Redesigning a nanobody against ComE operon protein 2

Our target is bacterial ComE operon protein 2: MERISWNQYFMAQSHLLALRSTCERLAVGATIVRDKRIIAGGYNGSIAGDVHCADVGCYVIDHHCVRTIHAEMNAILQCAKFGAPTADAEIYVTHFPCLHCCKAIIQAGIRTVYYAKRL

Our starting nanobody, numbered sequentially along its chain, is: QVQLQESGGGLVQAGGSLRLSCAASGSTPSNPYRGWYRQAPGKEREFVAGIFSAGGIDYADSVKGRFTISRDNAKNTVYLQMNSLKPEDTAVYYCAVLGMEIVEDDGDYNVIKIYWGQGTQVTVSS

This is the structural model for those sequences.
């Protein structure tokens, strides 16, 4: 078996995280990497202590499910919660980030976004 | 390599208007996101306005109704029309562009890099 590249490895980690998603519309996973170390990961899911879309259905405003937090945002928030700097980091995400996540990614100082090719 | 050139900054009286431009070279018009950010002295850089290639637009609450973001894909340029300017709008304004990179490896992924301009000063006097 050939040794996979770092990019293949980190993207695969994001695909695994997507398997934990609670969103019925789209399962998304995201991994934040700095210096070839995974410093955070996330999947789209409900806010802690709220109900999951899988249990009650999505609540959609402006073609977004607003009940869940996006994978990218959850990963960035994990960095904030545990004190991992995001400046000059890279993010691997299974789907192209929405406008709100692009804003956050840029604001966090992330330099590179990898996203999976379309299904 | 994407290079960004910002222009249109300057000194203006409160209530006045300015139009900022950010021209990108070395990238394609298919850039999925372009945005304006600003940094006042002693403060962190903050979001001002952003535009998605698919048509989505967002503004910071402090500028809604006064600022308008637009893009001209033929010129690979994004604009920020700033009306009813206030002294608190004084800052260095930066544009940011997500630039699609050409990837030749076997990976099943696309690469976007975030590029920043050098900034243009906007000063609003009372």
């Amino acid at each position: 078996m050939e040794r996979i590249s770092w990019n293949q490895y980190f993207m695969a980690q994001s695909h695994l995280l997507a398997l934990r998603s609670t969103c019925e519309r789209l399962a998304v996973g995201a991994t934040i990497v700095r210096d070839k170390r995974i410093i955070a990961g996330g999947y789209n899911g409900s806010i802690a202590g709220d109900v999951h879309c899988a249990d009650v259905g999505c609540y959609v405003i402006d073609h977004h499910c607003v009940r869940t937090i996006h994978a990218e945002m959850n990963a960035i928030l994990q960095c904030a919660k545990f004190g991992a700097p995001t400046a000059d980091a890279e993010i691997y995400v299974t789907h192209f980030p929405c406008l709100h996540c692009c804003k956050a990614i840029i604001q966090a100082g992330i330099r590179t976004v990898y996203y999976a090719k379309r299904l | 390599q994407v290079q960004l050139q910002e222009s249109g900054g300057g000194l203006v009286q409160a209530g006045g208007s300015l139009r900022l431009s950010c021209a990108a070279s070395g990238s394609t018009p298919s850039n999925p996101y372009r945005g304006w950010y600003r940094q006042a002295p002693g403060k962190e850089r903050e979001f001002v306005a952003g535009i998605f290639s698919a048509g989505g637009i967002d503004y910071a609450d402090s500028v809604k109704g006064r600022f308008t973001i637009s893009r001209d894909n033929a010129k690979n340029t994004v604009y920020l029309q700033m009306n009813s300017l206030k002294p608190e709008d004084t800052a260095v304004y930066y544009c940011a562009v997500l630039g699609m990179e050409i990837v030749e490896d076997d990976g099943d992924y696309n690469v976007i890099k975030i590029y920043w301009g050098q900034g243009t000063q906007v000063t609003v006097s009372s």

The structures here are models, so every effect on binding is computed rather than measured.

We begin with Val111→Gln, in the nanobody's CDR3, where valine rests against the target's Tyr114. Computed binding goes down sharply, and we keep the starting design as the parent sequence. No reliable complex emerges, but a polar amide plausibly suits that aromatic neighbor less well than valine does.

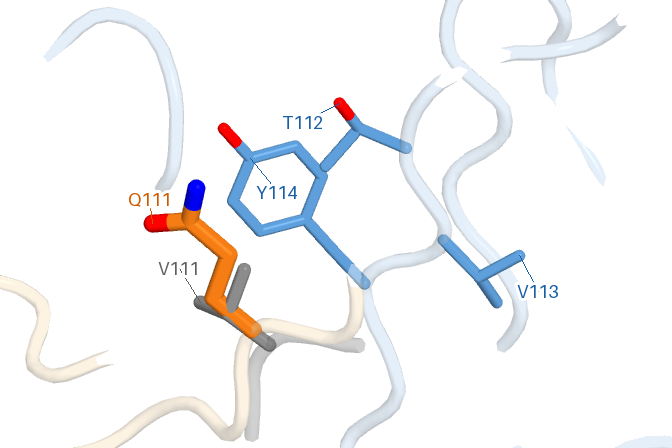
Val111→Gln beside target Thr112, Val113 and Tyr114, with the old side chain gray, the new one orange and target residues blue. Dashes in these pictures mark polar contacts in a single prediction; some don't hold up in repeat predictions, and the text doesn't count them.

Next door is Ile112→Leu. The isoleucine touches target Phe96 and Tyr115, and its backbone hydrogen-bonds to that of Val113, in a target strand. This mutant is predicted to bind better and becomes the parent sequence. Leucine keeps those interactions and also nestles against Val113, so moving the side chain's branch outward seems to improve the fit.

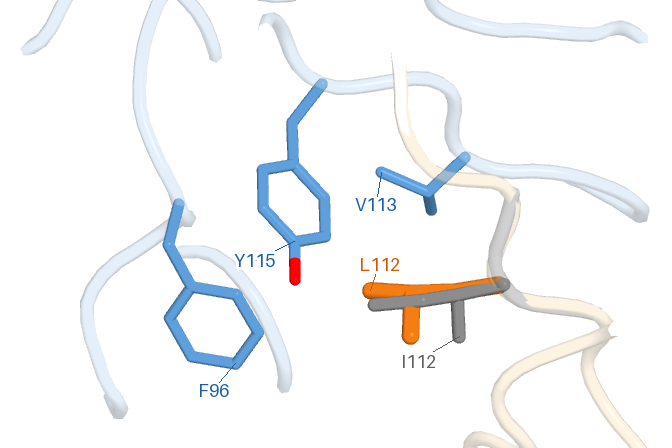
Ile112→Leu with target Phe96, Val113 and Tyr115.

Now take Tyr109→Val/Asn110→Asp. The tyrosine hydrogen-bonds to target Asn7 and touches Tyr114; the asparagine pairs backbones with target Tyr115 and touches Lys117. The calculation disfavors the pair. Valine adds contact with target Met11 and aspartate forms a salt bridge to Lys117, but the bond to Asn7 disappears. We cannot tell which replacement is responsible.

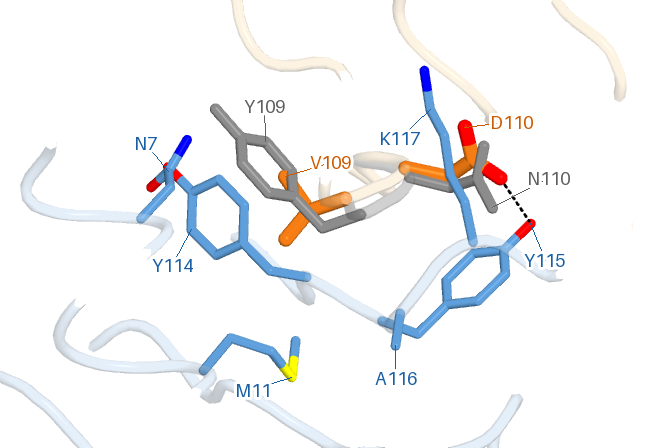
Tyr109→Val/Asn110→Asp with target Asn7, Met11, Tyr114, Tyr115 and Lys117.

Phe52→Val/Asp108→Gln/Asn110→Leu brings in CDR2, where Phe52 covers target Phe96, Cys98, Leu99 and Cys102. Asp108 and Asn110 bond to the target backbone at Lys117 and Tyr115, respectively. The mutant is predicted to bind far worse. With no dependable placement of the nanobody, contacts cannot tell us why.

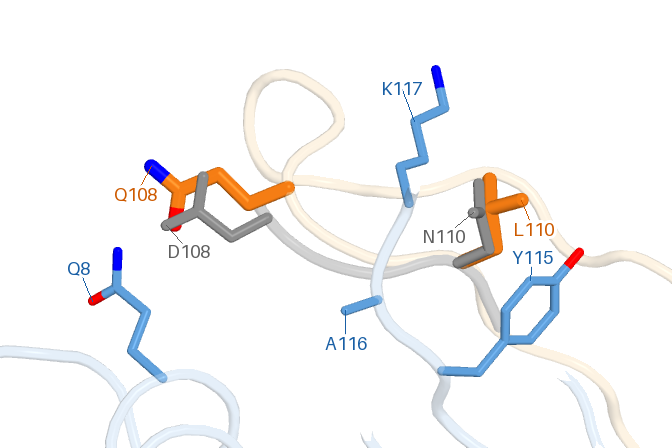
Asp108→Gln/Asn110→Leu near target Gln8, Tyr115, Ala116 and Lys117.

In Asp58→Val/Leu98→Trp, we change a CDR2 aspartate that forms a salt bridge with target Lys103, and a CDR3 leucine lying on Cys102 and Ile106 of the same target helix. Computed binding goes down. Tryptophan additionally reaches target Val113, but the salt bridge is gone and the binder's Met100 leaves target Tyr115. Lost charge pairing or added bulk could each be the cause.

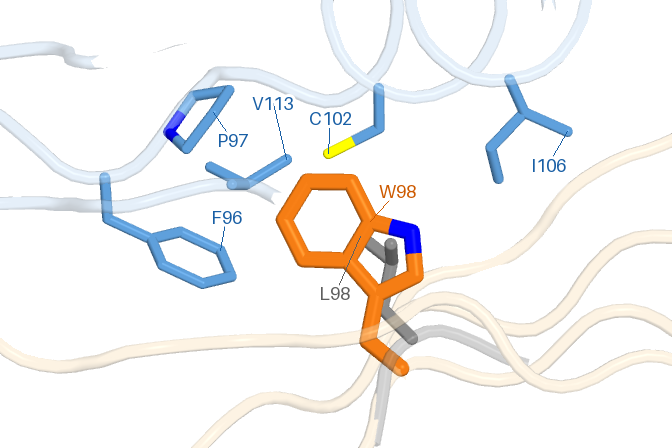
Leu98→Trp among target Phe96, Cys102, Ile106 and Val113.

Consider Phe52→Leu/Leu98→Pro, which alters the ring over target Phe96, Cys98, Leu99 and Cys102 along with that same helix-facing leucine. This combination is disfavored by the calculation. Leu52 retains only target Leu99, Pro98 makes no lasting contact, and binder Met100 again leaves Tyr115. New contacts elsewhere, with target Ile106 and Ser5, apparently fail to compensate, and proline may also distort CDR3.

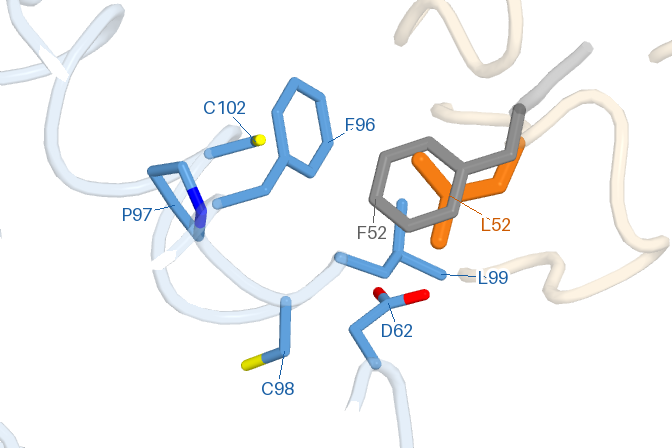
Phe52→Leu with target Phe96, Cys98, Leu99 and Cys102.

Phe52→Leu/Met100→Glu couples the same CDR2 replacement with a change to the methionine leaning on target Tyr115. Computed binding goes up, and both replacements enter the parent sequence. Leu52 again touches only Leu99, while Glu100 hydrogen-bonds to Tyr115. That bond is an appealing explanation, although we never see the glutamate introduced alone.

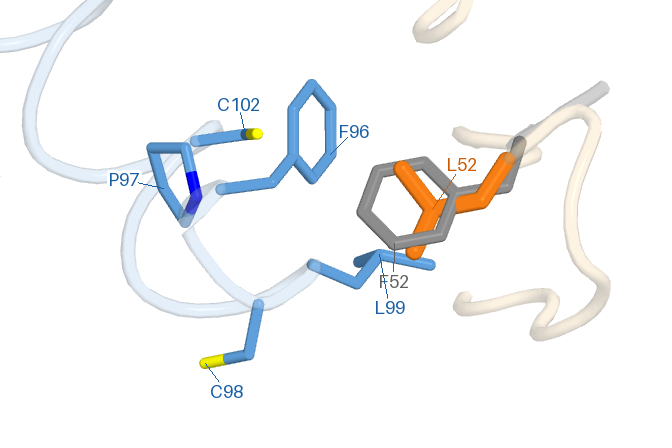
Phe52→Leu beside target Phe96, Pro97, Cys98, Leu99 and Cys102.

With Leu112→Phe, we return to the leucine seated among target Phe96, Val113 and Tyr115. The calculation strongly disfavors it. The backbone bond survives, but the ring lies against Tyr115 alone, suggesting that it is too large or rigid to settle where leucine does.

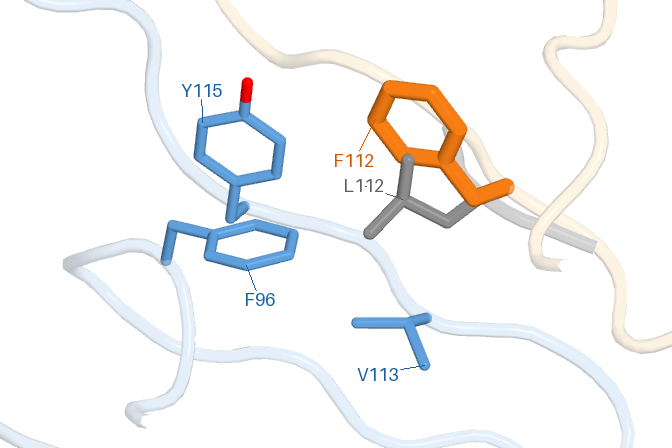
Leu112→Phe with target Phe96, Val113 and Tyr115.

Asp58→Asn neutralizes the residue that touches target Leu99 and pairs with Lys103. Predicted binding is worse. Asparagine still meets Leu99 but forms no salt bridge, and since the side chains are so similar in shape, the charge is probably what counts.

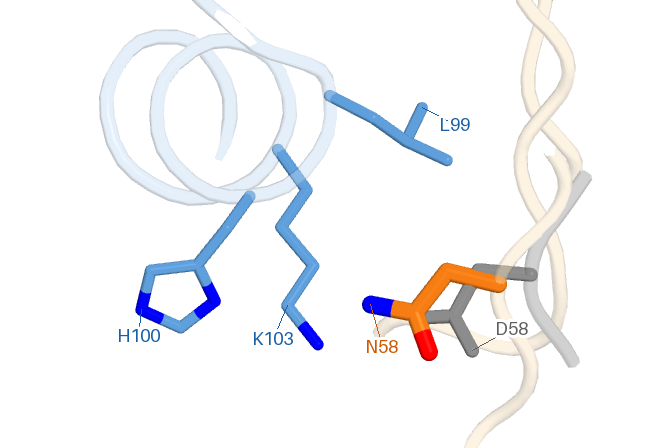
Asp58→Asn near target Leu99, His100 and Lys103.

Next comes Ile114→Tyr in CDR3. The isoleucine contacts target Ile106 and Arg111 and pairs backbones with the latter. Here computed binding falls. Tyrosine extends to target Gly109 and Ile110 as well, yet loses the backbone bond, perhaps because accommodating the ring pushes the chains apart.

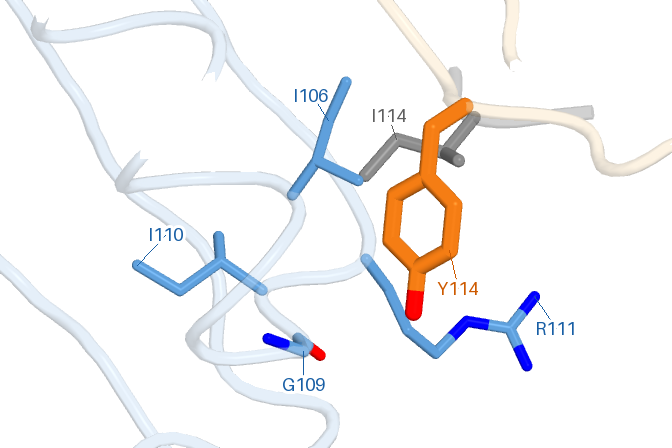
Ile114→Tyr with target Ile106, Gly109, Ile110 and Arg111.

Glu100→Met/Leu112→Asp restores methionine where glutamate bonds to target Tyr115, and changes the leucine beside target Phe96, Val113 and Tyr115. The mutant is predicted to bind much worse and yields no trustworthy complex. Burying a charge in that hydrophobic patch is a likely cost, though the reversion may contribute.

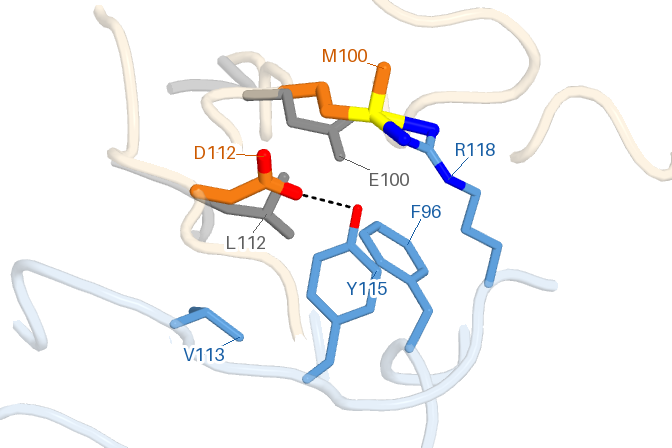
Glu100→Met/Leu112→Asp with target Phe96, Val113, Tyr115 and Arg118.

Over in CDR1, Tyr33→Phe removes the hydroxyl from a ring resting on target Cys102 and Ile106. The calculation favors this mutant, and we carry it forward. Its contacts are unchanged and so offer no explanation; possibly this nonpolar surface prefers a ring with no hydroxyl to bury.

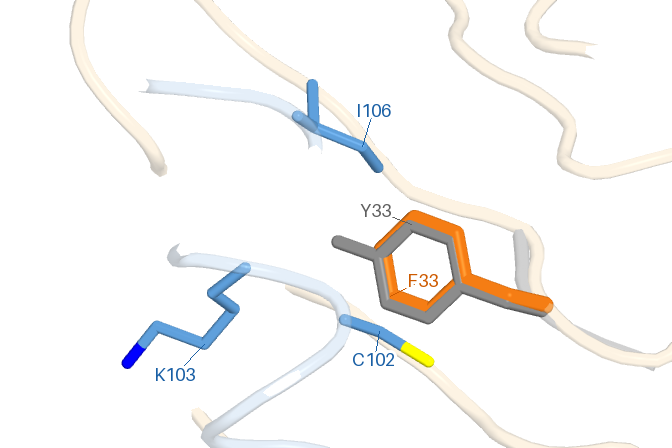
Tyr33→Phe beside target Cys102, Lys103 and Ile106.

Asn110→Gly removes a side chain touching target Tyr115 and Lys117, at a position that pairs backbones with Tyr115. Computed binding drops. The backbone bond remains and binder Glu100 gains a salt bridge to target Lys117, but the packing at position 110 vanishes. That loss, or glycine's flexibility, may loosen this stretch.

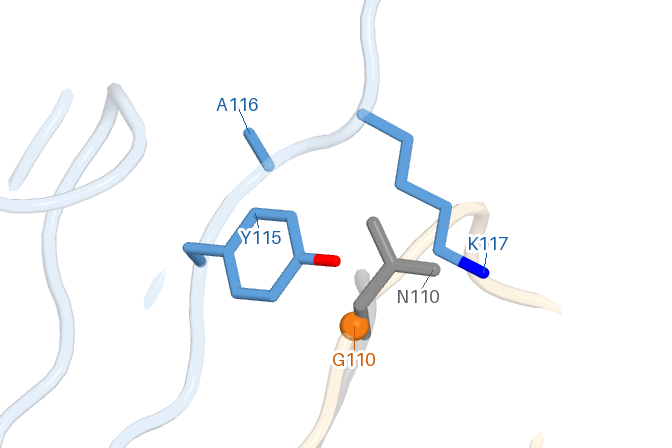
Asn110→Gly with target Tyr115, Ala116 and Lys117.

Now look at Gly56→Glu/Tyr109→Ile/Ile114→Leu. The CDR2 glycine only grazes target Leu99, the tyrosine meets target Asn7 and Tyr114, and the isoleucine meets target Ile106 and Arg111. This mutant is predicted to bind better, making it the parent sequence. Glu56 lies against Leu99, Ile109 adds target Gln8 and Met11, and Leu114 preserves the backbone bond to Arg111. The tyrosine's hydrogen bond goes, as does one from binder Arg45 to target Gln107, but binder Asp106 now bonds to target Ser5 and Asn7. Broader packing may help, though no single replacement can take the credit.

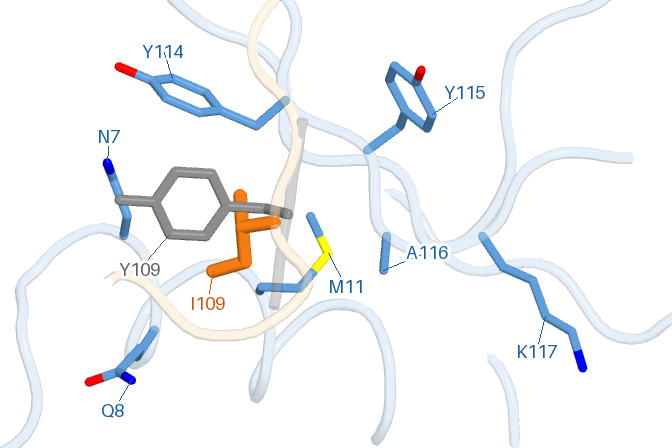
Tyr109→Ile among target Asn7, Gln8, Met11 and Tyr114.

Phe33→Leu/Leu52→Pro/Leu112→Arg changes every CDR. On the target, Phe33 touches Cys102 and Ile106, Leu52 touches Phe96 and Leu99, and Leu112 touches Phe96, Val113 and Tyr115. Computed binding goes down steeply, leaving no credible structure to inspect. Arginine in the hydrophobic patch is one suspect, but the other replacements could matter too.

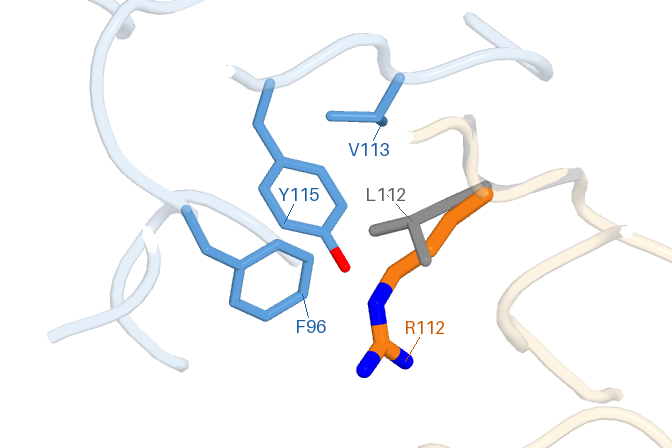
Leu112→Arg with target Phe96, Val113 and Tyr115.

Leu52→Arg changes just the leucine over target Phe96 and Leu99. It is disfavored by the calculation. Arginine keeps those neighbors and adds Cys98, while binder Leu98 shifts from target Ile106 to Val113. A charge on this largely nonpolar surface probably costs more than the added contact returns.

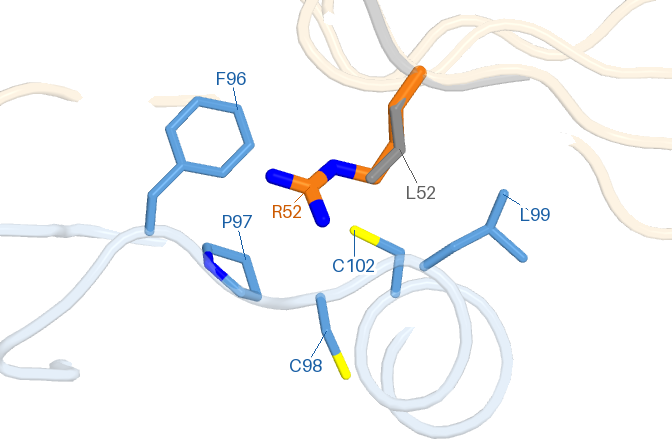
Leu52→Arg near target Phe96, Cys98 and Leu99.

Our best design therefore carries Tyr33→Phe/Phe52→Leu/Gly56→Glu/Met100→Glu/Tyr109→Ile/Ile112→Leu/Ile114→Leu. It has a confidently modeled interface and is predicted to bind far better than the starting nanobody.

Its sequence is: QVQLQESGGGLVQAGGSLRLSCAASGSTPSNPFRGWYRQAPGKEREFVAGILSAGEIDYADSVKGRFTISRDNAKNTVYLQMNSLKPEDTAVYYCAVLGEEIVEDDGDINVLKLYWGQGTQVTVSS

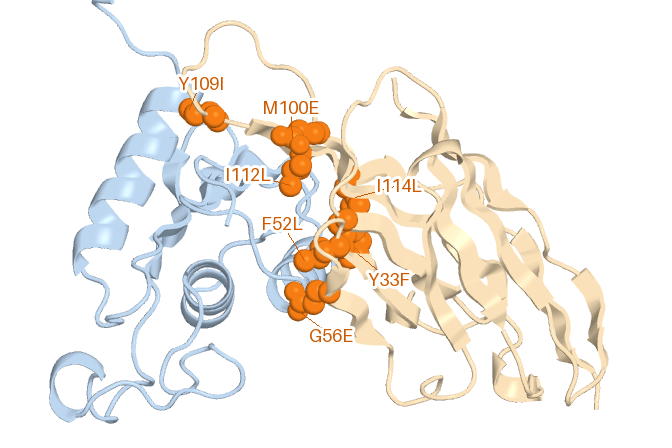
The whole final complex, with the target pale blue, the binder pale orange and side chains that differ from the start as orange spheres.

So what does this target want? The predictions favor a CDR3 whose residues 110, 112 and 114 pair backbones with target Tyr115, Val113 and Arg111. Along that stretch they favor moderately sized aliphatic side chains: Leu112 most clearly, Val111 retained, and Ile109 and Leu114 as part of a combination. They also favor nonpolar cover from binder Phe33, Leu52 and Leu98 over target Phe96, Leu99, Cys102 and Ile106.

Around that core, the calculation prefers a negative charge at binder position 58 facing target Lys103. Binder Glu100, less directly tested, engages target Tyr115 and Arg118 in the final model. The predictions argue against aromatic rings at binder positions 112 and 114, glutamine at 111, glycine at 110, arginine at 52 and, judging only from combined replacements, a charge at 112.